# A minibinder against a YwqK family antitoxin

The surface covered by this binder is a stretch of beta strands and bordering loops on a YwqK family antitoxin from *Streptomyces goshikiensis*. It mixes acidic side chains with nonpolar patches and a few basic groups. The starting minibinder, 70 residues long, lays its first helix across this surface and adds contacts from a loop and a second helix. All structures here are computed models of the complex, and every binding outcome is a prediction drawn from them rather than a measurement.

Target sequence: MTGFVVVGSGTWFDAEGTARRPGPRPHRPEEVKATNESLMDAVEKIDVDDPDAEMDMADRLFHRGEPYTGEVVEYLGGALVNQETYVEGRPDGLSRSWYKDGTAESEGTLRRGRPTGVFREWHPNGVLKSRQVFDEAGLVLTEEERWDESGRQTKNWKLSGS

Starting binder sequence: MSRIRLALLIKRALRRMRKNGIDRVEQVTPDGEPLVVRVEDDGTVVYIDPDGEYRLHDRREDLFEAIARQ

Predicted complex (target, then binder):
Amino acid sequence: MTGFVVVGSGTWFDAEGTARRPGPRPHRPEEVKATNESLMDAVEKIDVDDPDAEMDMADRLFHRGEPYTGEVVEYLGGALVNQETYVEGRPDGLSRSWYKDGTAESEGTLRRGRPTGVFREWHPNGVLKSRQVFDEAGLVLTEEERWDESGRQTKNWKLSGS
Amino acid sequence: MSRIRLALLIKRALRRMRKNGIDRVEQVTPDGEPLVVRVEDDGTVVYIDPDGEYRLHDRREDLFEAIARQ
Repeated sequence: MTGFVVVGSGTWFDAEGTARRPGPRPHRPEEVKATNESLMDAVEKIDVDDPDAEMDMADRLFHRGEPYTGEVVEYLGGALVNQETYVEGRPDGLSRSWYKDGTAESEGTLRRGRPTGVFREWHPNGVLKSRQVFDEAGLVLTEEERWDESGRQTKNWKLSGS
Repeated sequence: MSRIRLALLIKRALRRMRKNGIDRVEQVTPDGEPLVVRVEDDGTVVYIDPDGEYRLHDRREDLFEAIARQ
């Protein structure tokens, strides 16, 4: 199944059957019992404001002097607004962002800092705002669709056969 | 360059500026084009690409929305 399907008065899912909203915002780490979490800490997580976190001029993230592998979270006024997976100091893996009220803003996969595959954005009202498709290397945008807050499509473009 | 790719580059530049205590970053995009990001004293984010200079209201505004208005 390919392409994007619009139903009813707006768009609530794509043709691949992927949910149009990502899952709920993860709870902040400080809300978890710290004393019994050692076996559950398979994936390291730090706040972007961690005092041991540094970023060099080549946009590489270090934690305690080492290129960071793990998750990085960012808060704005106590609200989680960004969560990204890093490998060896660069974004690589799941990338998610939220509006300050917890509504999903964006979701996609990064490889070596570049978006790959399908990257989605949502309006604050939860309606899908954009769907962009990148090649596996993240060098070529191959598809782009955009919708306004009413769900009306405002752009539909595909590379090479468009 | 795609809007998502631009927004991601600006986010990372802002993060680098915060971590290093600087208010300006000059970089080359993956497409080989220059991109400058700076933050003014009032918190306004400005980016400069070959097509012009663009102002984003402040750092608390949603970057995707602010870029889309450009």

Each candidate carries a pair of binder mutations and is compared with the current lead, the best design up to that point.

## The first helix and the binder's outer positions

The first candidate combines Arg16Gln and Arg18Leu, and predicted binding is reduced. In the starting binder, Arg16 lies against target Met55, Met57 and Asp59 and hydrogen bonds to the Met57 backbone, while Arg18 forms salt bridges with target Asp49 and Glu74. The candidate cannot be placed reliably on the target. Leucine has no charge to offer the acidic pair, a plausible cause, though either mutation could contribute.

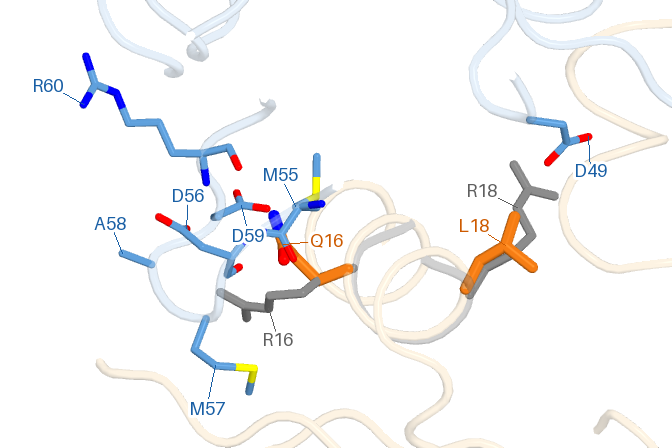
Arg16Gln and Arg18Leu are overlaid on the earlier pose near target Asp49, Met55, Met57 and Asp59, with old side chains gray, new ones orange and target residues blue. Only one of the repeated predictions is pictured each time, with dashes for its possible hydrogen bonds; the text follows the consensus of the predictions, so the two can differ.

Ile22Thr with Glu65Asp is expected to give a weaker binder. Binder Ile22 only grazes target Met57, and binder Glu65 sits near the like charge of target Glu149. The new binding arrangement is uncertain, and these marginal contacts do not explain the loss.

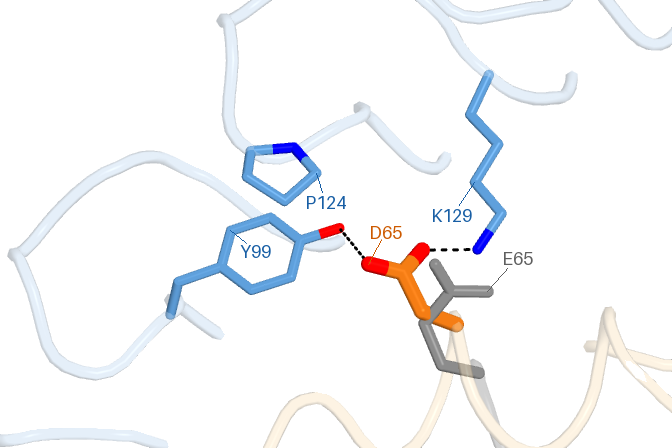
Glu65Asp is shown with target Tyr99, Pro124 and Lys129.

Pairing Pro30Val with Glu65Ile is expected to hurt. Isoleucine removes the binder's charge near target Glu149, and the loop residue Pro30 has no lasting target contact to lose, yet no dependable complex emerges. Proline restricts backbone motion, so replacing it may loosen the binder's loop.

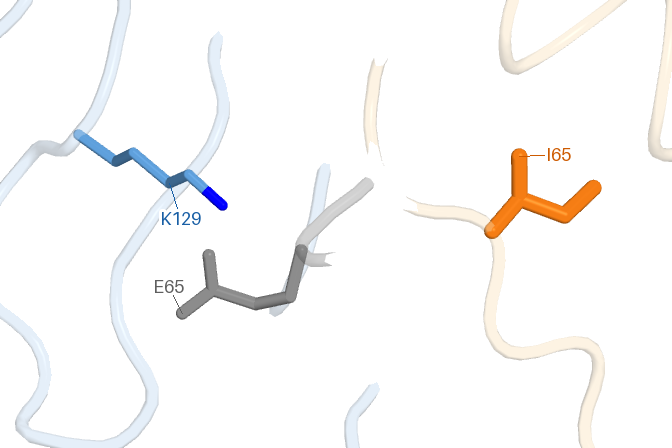
Glu65Ile is superimposed on the earlier pose beside target Lys129.

For Arg3Leu with Asp62Gln, the expected affinity falls. Both original binder residues have mixed surroundings. Arg3 pairs with target Glu121 but lies near the positive Lys129 and Arg146, and Asp62 touches target Tyr99 and the similarly charged Glu105. Neutral replacements remove attraction along with repulsion, but the model is too uncertain to show which matters.

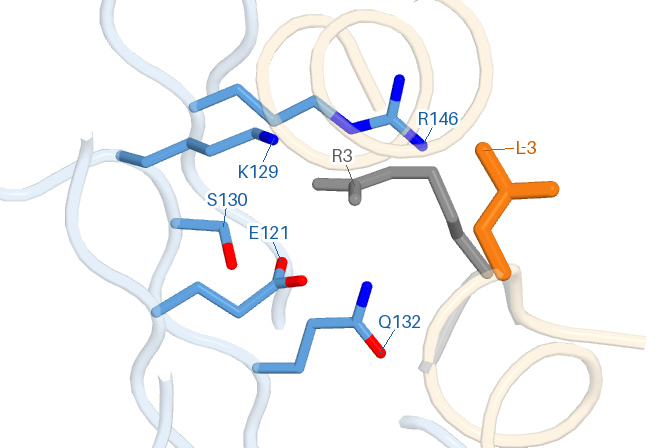
Arg3Leu is laid onto the earlier pose among target Glu121, Lys129, Gln132 and Arg146.

Asn20Ile and Phe64Leu together are expected to weaken binding. Binder Asn20 hydrogen bonds to the backbone of target Met55, and binder Phe64 rests against target Ser106 and Glu121. An isoleucine side chain cannot make that bond, and leucine lacks the ring's broad face. Either loss might explain why the candidate finds no convincing position, and the starting design remains the current lead.

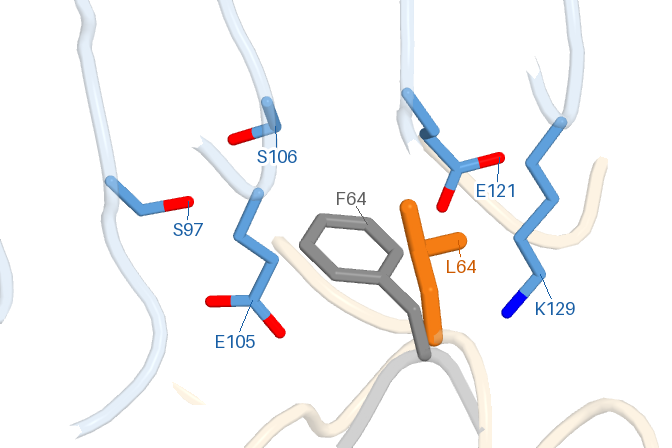
Phe64Leu is overlaid on the earlier pose near target Glu105, Ser106 and Glu121.

## The nonpolar patch and the acidic strands

Arg5Leu with Val28Ile is expected to enhance affinity. Binder Arg5 hydrogen bonds to the backbone of target Gly138, whereas Leu5 settles against the nonpolar ring of target Pro115. Neither residue at binder position 28 makes a steady target contact. The binder shifts, and its Ser2 loses a hydrogen bond to target Gln132. Nonpolar packing may outweigh the lost bonds, although Ile28 could also help through the fold. This candidate becomes the current lead.

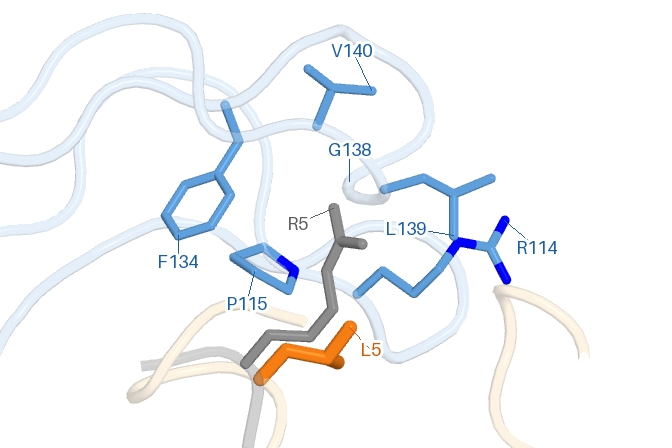
Arg5Leu is shown with target Arg114, Pro115, Phe134 and Gly138.

With Lys11Leu and Arg60Asp, predicted binding is greatly reduced. In the current lead, Lys11 hydrogen bonds to target Asn82 and pairs with Glu84. Binder Arg60 touches target Val81, bonds to its backbone and forms a salt bridge with Glu105. Removing one positive charge and reversing another probably suits this acidic surface poorly, and no reliable complex results.

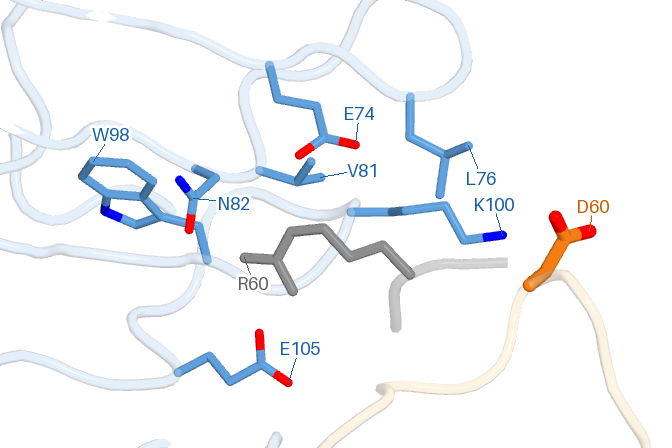
Arg60Asp is superimposed on the earlier pose near target Val81, Asn82 and Glu105.

Leu5Ala with Arg16Leu leaves predicted binding essentially unchanged. Binder Ala5 scarcely reaches target Pro115. Binder Leu16 gives up arginine's bonds to the target's Met57 backbone and Asp59 but nestles against Met55 and Met57. As the binder shifts, its Arg12 pairs with target Asp59 and its Glu65 with target Lys129, which may offset the losses. Arg16 thus appears replaceable, though neither mutation is kept.

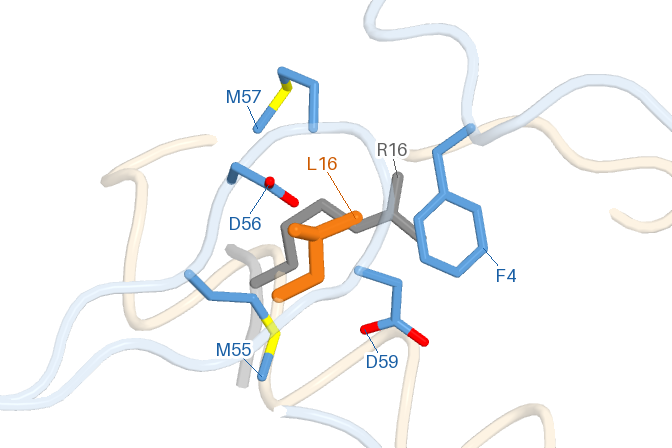
Arg16Leu is shown beside target Met55, Met57 and Asp59.

Lys11Leu with Glu65Asp is expected to be a much weaker binder. Binder Glu65 has no steady contact in this lead, while position 11 again loses its means of bonding to target Asn82 and Glu84. The binder's placement is again uncertain. Lys11Leu is common to both large losses, which implicates it without isolating it.

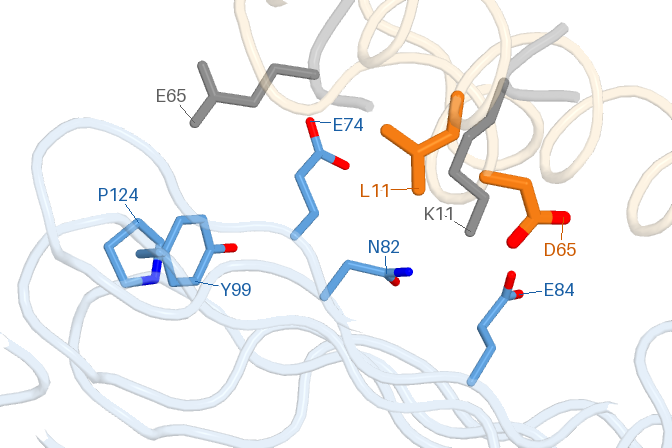
Lys11Leu and Glu65Asp are shown with target Glu74, Asn82, Glu84 and Tyr99.

Arg3Lys and Ile4Val together improve predicted binding. Binder Arg3 has salt bridges to target Glu121 and Glu144 but lies close to the positive Arg146, whereas Lys3 makes no steady contact. At binder position 4, isoleucine touches target Phe119, Glu121 and Gln132, while valine finds wholly nonpolar company in Pro115, Phe119 and Phe134.

The binder shifts as well. Its Leu8 reaches target Leu110, its Arg12 leaves target Gly113 and pairs with Glu84, and its Arg15 loses a hydrogen bond to target Tyr86 while coming against Glu74. The smaller valine may let the helix seat better, although the two mutations cannot be separated. Both pass into the new lead.

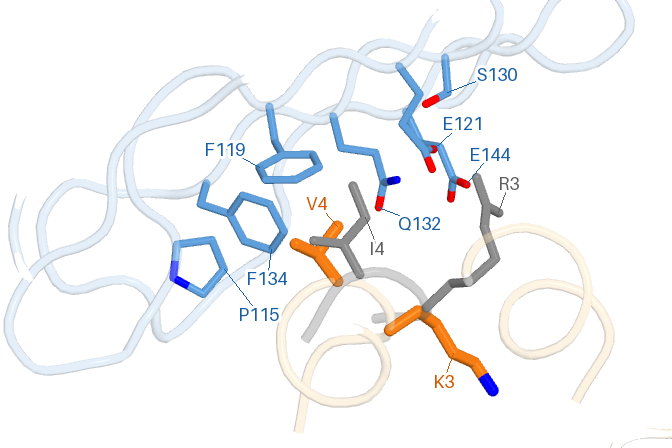
Ile4Val and Arg3Lys are shown with target Pro115, Phe119, Glu121, Phe134 and Glu144.

## The region around target Glu105 and Lys129

Val39Gln with Asp62Asn is expected to reduce affinity. Binder Asp62 now forms a salt bridge with target Lys129, despite lying near the acidic Glu105 and Glu121. Neutral Asn62 touches and hydrogen bonds to Glu105 but forfeits the bridge, perhaps a poor trade. Binder position 39 has no steady target contact in either form.

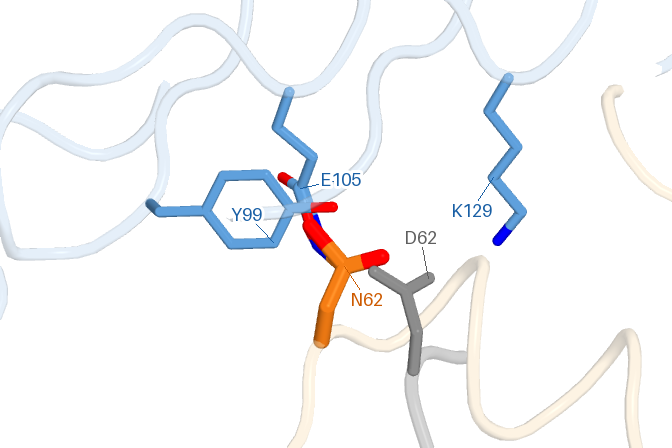
Asp62Asn is shown with target Tyr99, Glu105 and Lys129.

Predicted binding also drops for Asp49Thr with Asp62Asn. Binder position 49 stays clear of the target, and this time Asn62 loses the bridge to target Lys129 without gaining a partner. The binder moves, so its Arg12 returns from target Glu84 to Gly113 and its Lys19 meets target Ala53. Its Leu8 leaves target Leu110, and its Ile28 loses a backbone hydrogen bond with target Met57. The loss may be spread across the interface.

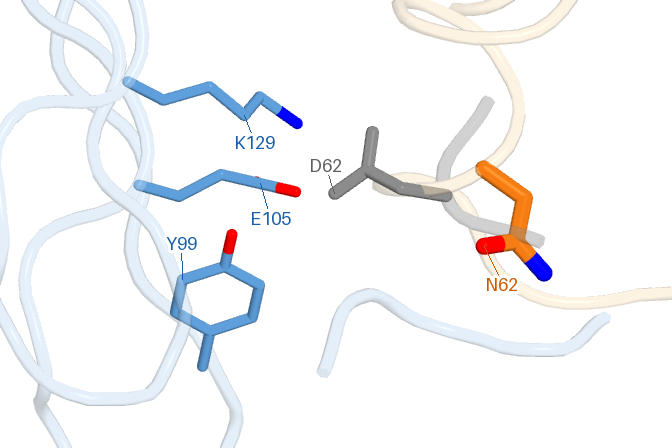
Asp62Asn appears near target Tyr99, Glu105 and Lys129.

Pro34Leu with Glu65Asp is expected to make little difference. Binder position 34 makes no steady target contact before or after. Where binder Glu65 only brushes target Lys129, the shorter Asp65 forms a salt bridge with it, and binder Lys11 gains a bridge to target Glu105. With Asp62 retained, a further acid near Lys129 may add little. The current lead stands.

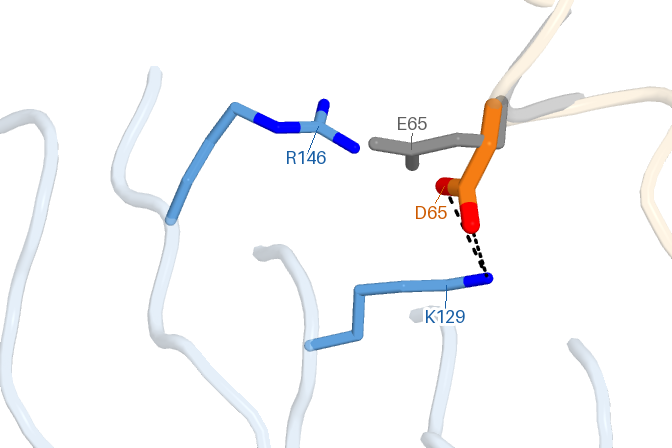
Glu65Asp is shown with target Lys129 and Arg146.

Combining Asp62Asn with Glu65Asp is expected to give a stronger binder. Binder Asn62 hydrogen bonds to target Glu105, Asp65 takes over the salt bridge to target Lys129, and binder Phe64 gains contact with Glu105. Neither mutation brings a predicted gain in its earlier pairings. The likely explanation is that they are complementary: asparagine relieves repulsion from the target's glutamates while aspartate keeps the lysine paired. This candidate becomes the current lead.

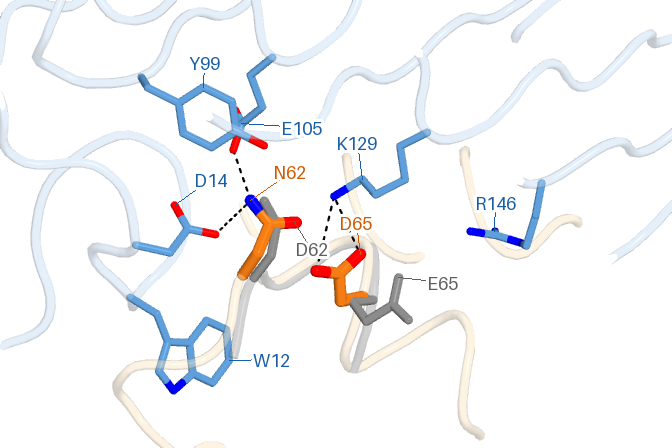
Asp62Asn and Glu65Asp are shown with target Tyr99, Glu105, Lys129 and Arg146.

## The edges of the interface

Predicted binding holds about level with Gln27Val and Val39Gln. Binder Gln27 skims target Met57 and Asp59, whereas Val27 rests against Asp59, as binder Leu9 now does too. Binder position 39 loses a faint contact with target Val6. Nonpolar side chains probably gain little from touching a charged residue.

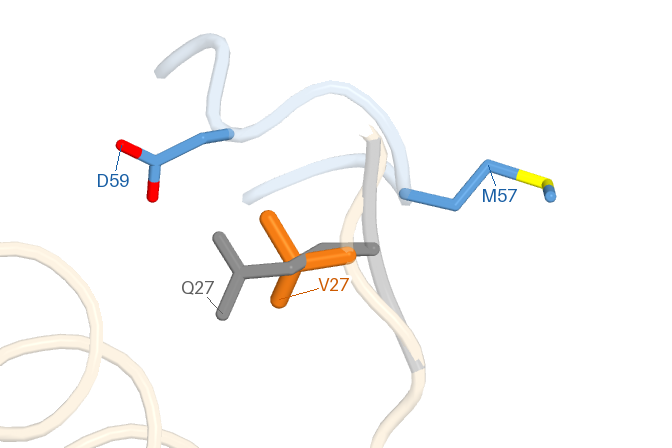
Gln27Val is shown beside target Met57 and Asp59.

Gln27Val with Asp41Pro is expected neither to help nor to hurt appreciably. Binder Val27 again meets target Asp59, and the loop position 41 has no steady target contact with either side chain. These binder positions seem tolerant, and neither Val27 candidate replaces the current lead.

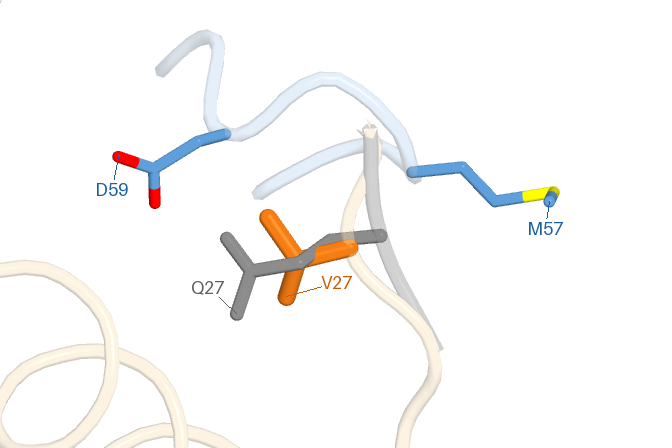
Gln27Val appears with target Met57 and Asp59.

Asp58Ile with Arg60Met is expected to hurt binding severely. Binder position 58 makes no steady target contact before or after, and Met60 loses only arginine's glancing contact with target Trp12. The binder nevertheless shifts. Its Leu5 gains target Arg114, but its Leu8, Lys19 and Phe64 lose contact with target Leu110, Asp49 and Glu105, respectively. Local contacts do not explain so large an effect, so the charged loop residues may help hold the binder's shape or orientation.

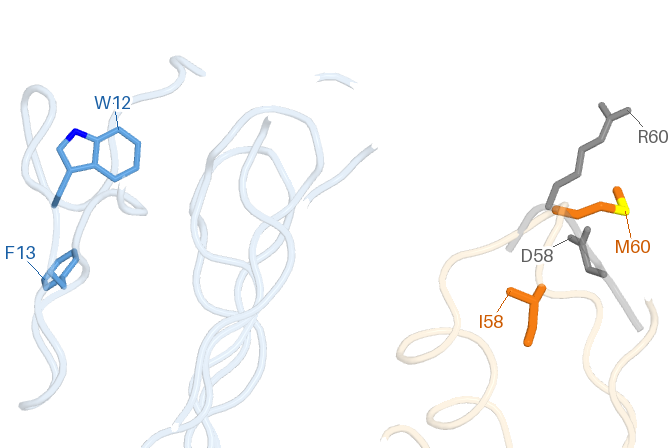
Arg60Met and Asp58Ile are shown with target Trp12 and Phe13.

## What the target wants from a binder

The best design carries Arg3Lys, Ile4Val, Arg5Leu, Val28Ile, Asp62Asn and Glu65Asp. Its interface is modeled with confidence, and it is expected to bind far more strongly than the starting design.

Final binder sequence: MSKVLLALLIKRALRRMRKNGIDRVEQITPDGEPLVVRVEDDGTVVYIDPDGEYRLHDRRENLFDAIARQ

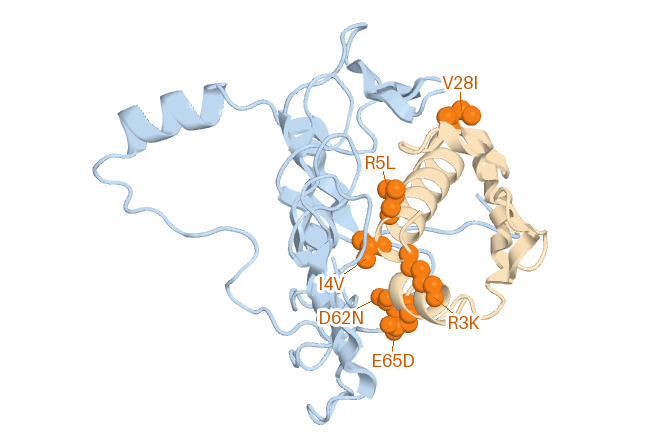
The final complex is shown with the target pale blue, the binder pale orange and side chains that differ from the start as orange spheres.

The predictions favor nonpolar side chains at the start of the first helix, where binder Val4, Leu5 and Leu8 cover target Pro115, Phe119, Phe134 and Leu110. Farther along, they favor positive ones. Binder Arg12 pairs with target Glu84, Arg15 with Glu74, and Arg18 with Asp49 and Glu74, while binder Lys19 bonds to the target backbone at Val48, Asp50 and Ala53. Binder position 16, beside target Met55, appears to accept arginine or leucine, and the binder's Pro30 and Asp31 engage target Arg114.

Around the second helix, the predictions favor a neutral hydrogen-bonding residue at binder position 62 for target Glu105, together with a short acid at 65 for target Lys129. Between them, the ring of binder Phe64 lies against target Glu105, Ser106, Phe119 and Glu121.

The models argue against neutralizing binder position 62 without supplying another partner for target Lys129. They also discourage replacing binder Lys11 or Arg60, although neither is a steady contact in the final complex and neither is mutated alone: every candidate that gives up either positive charge is predicted to bind much more weakly.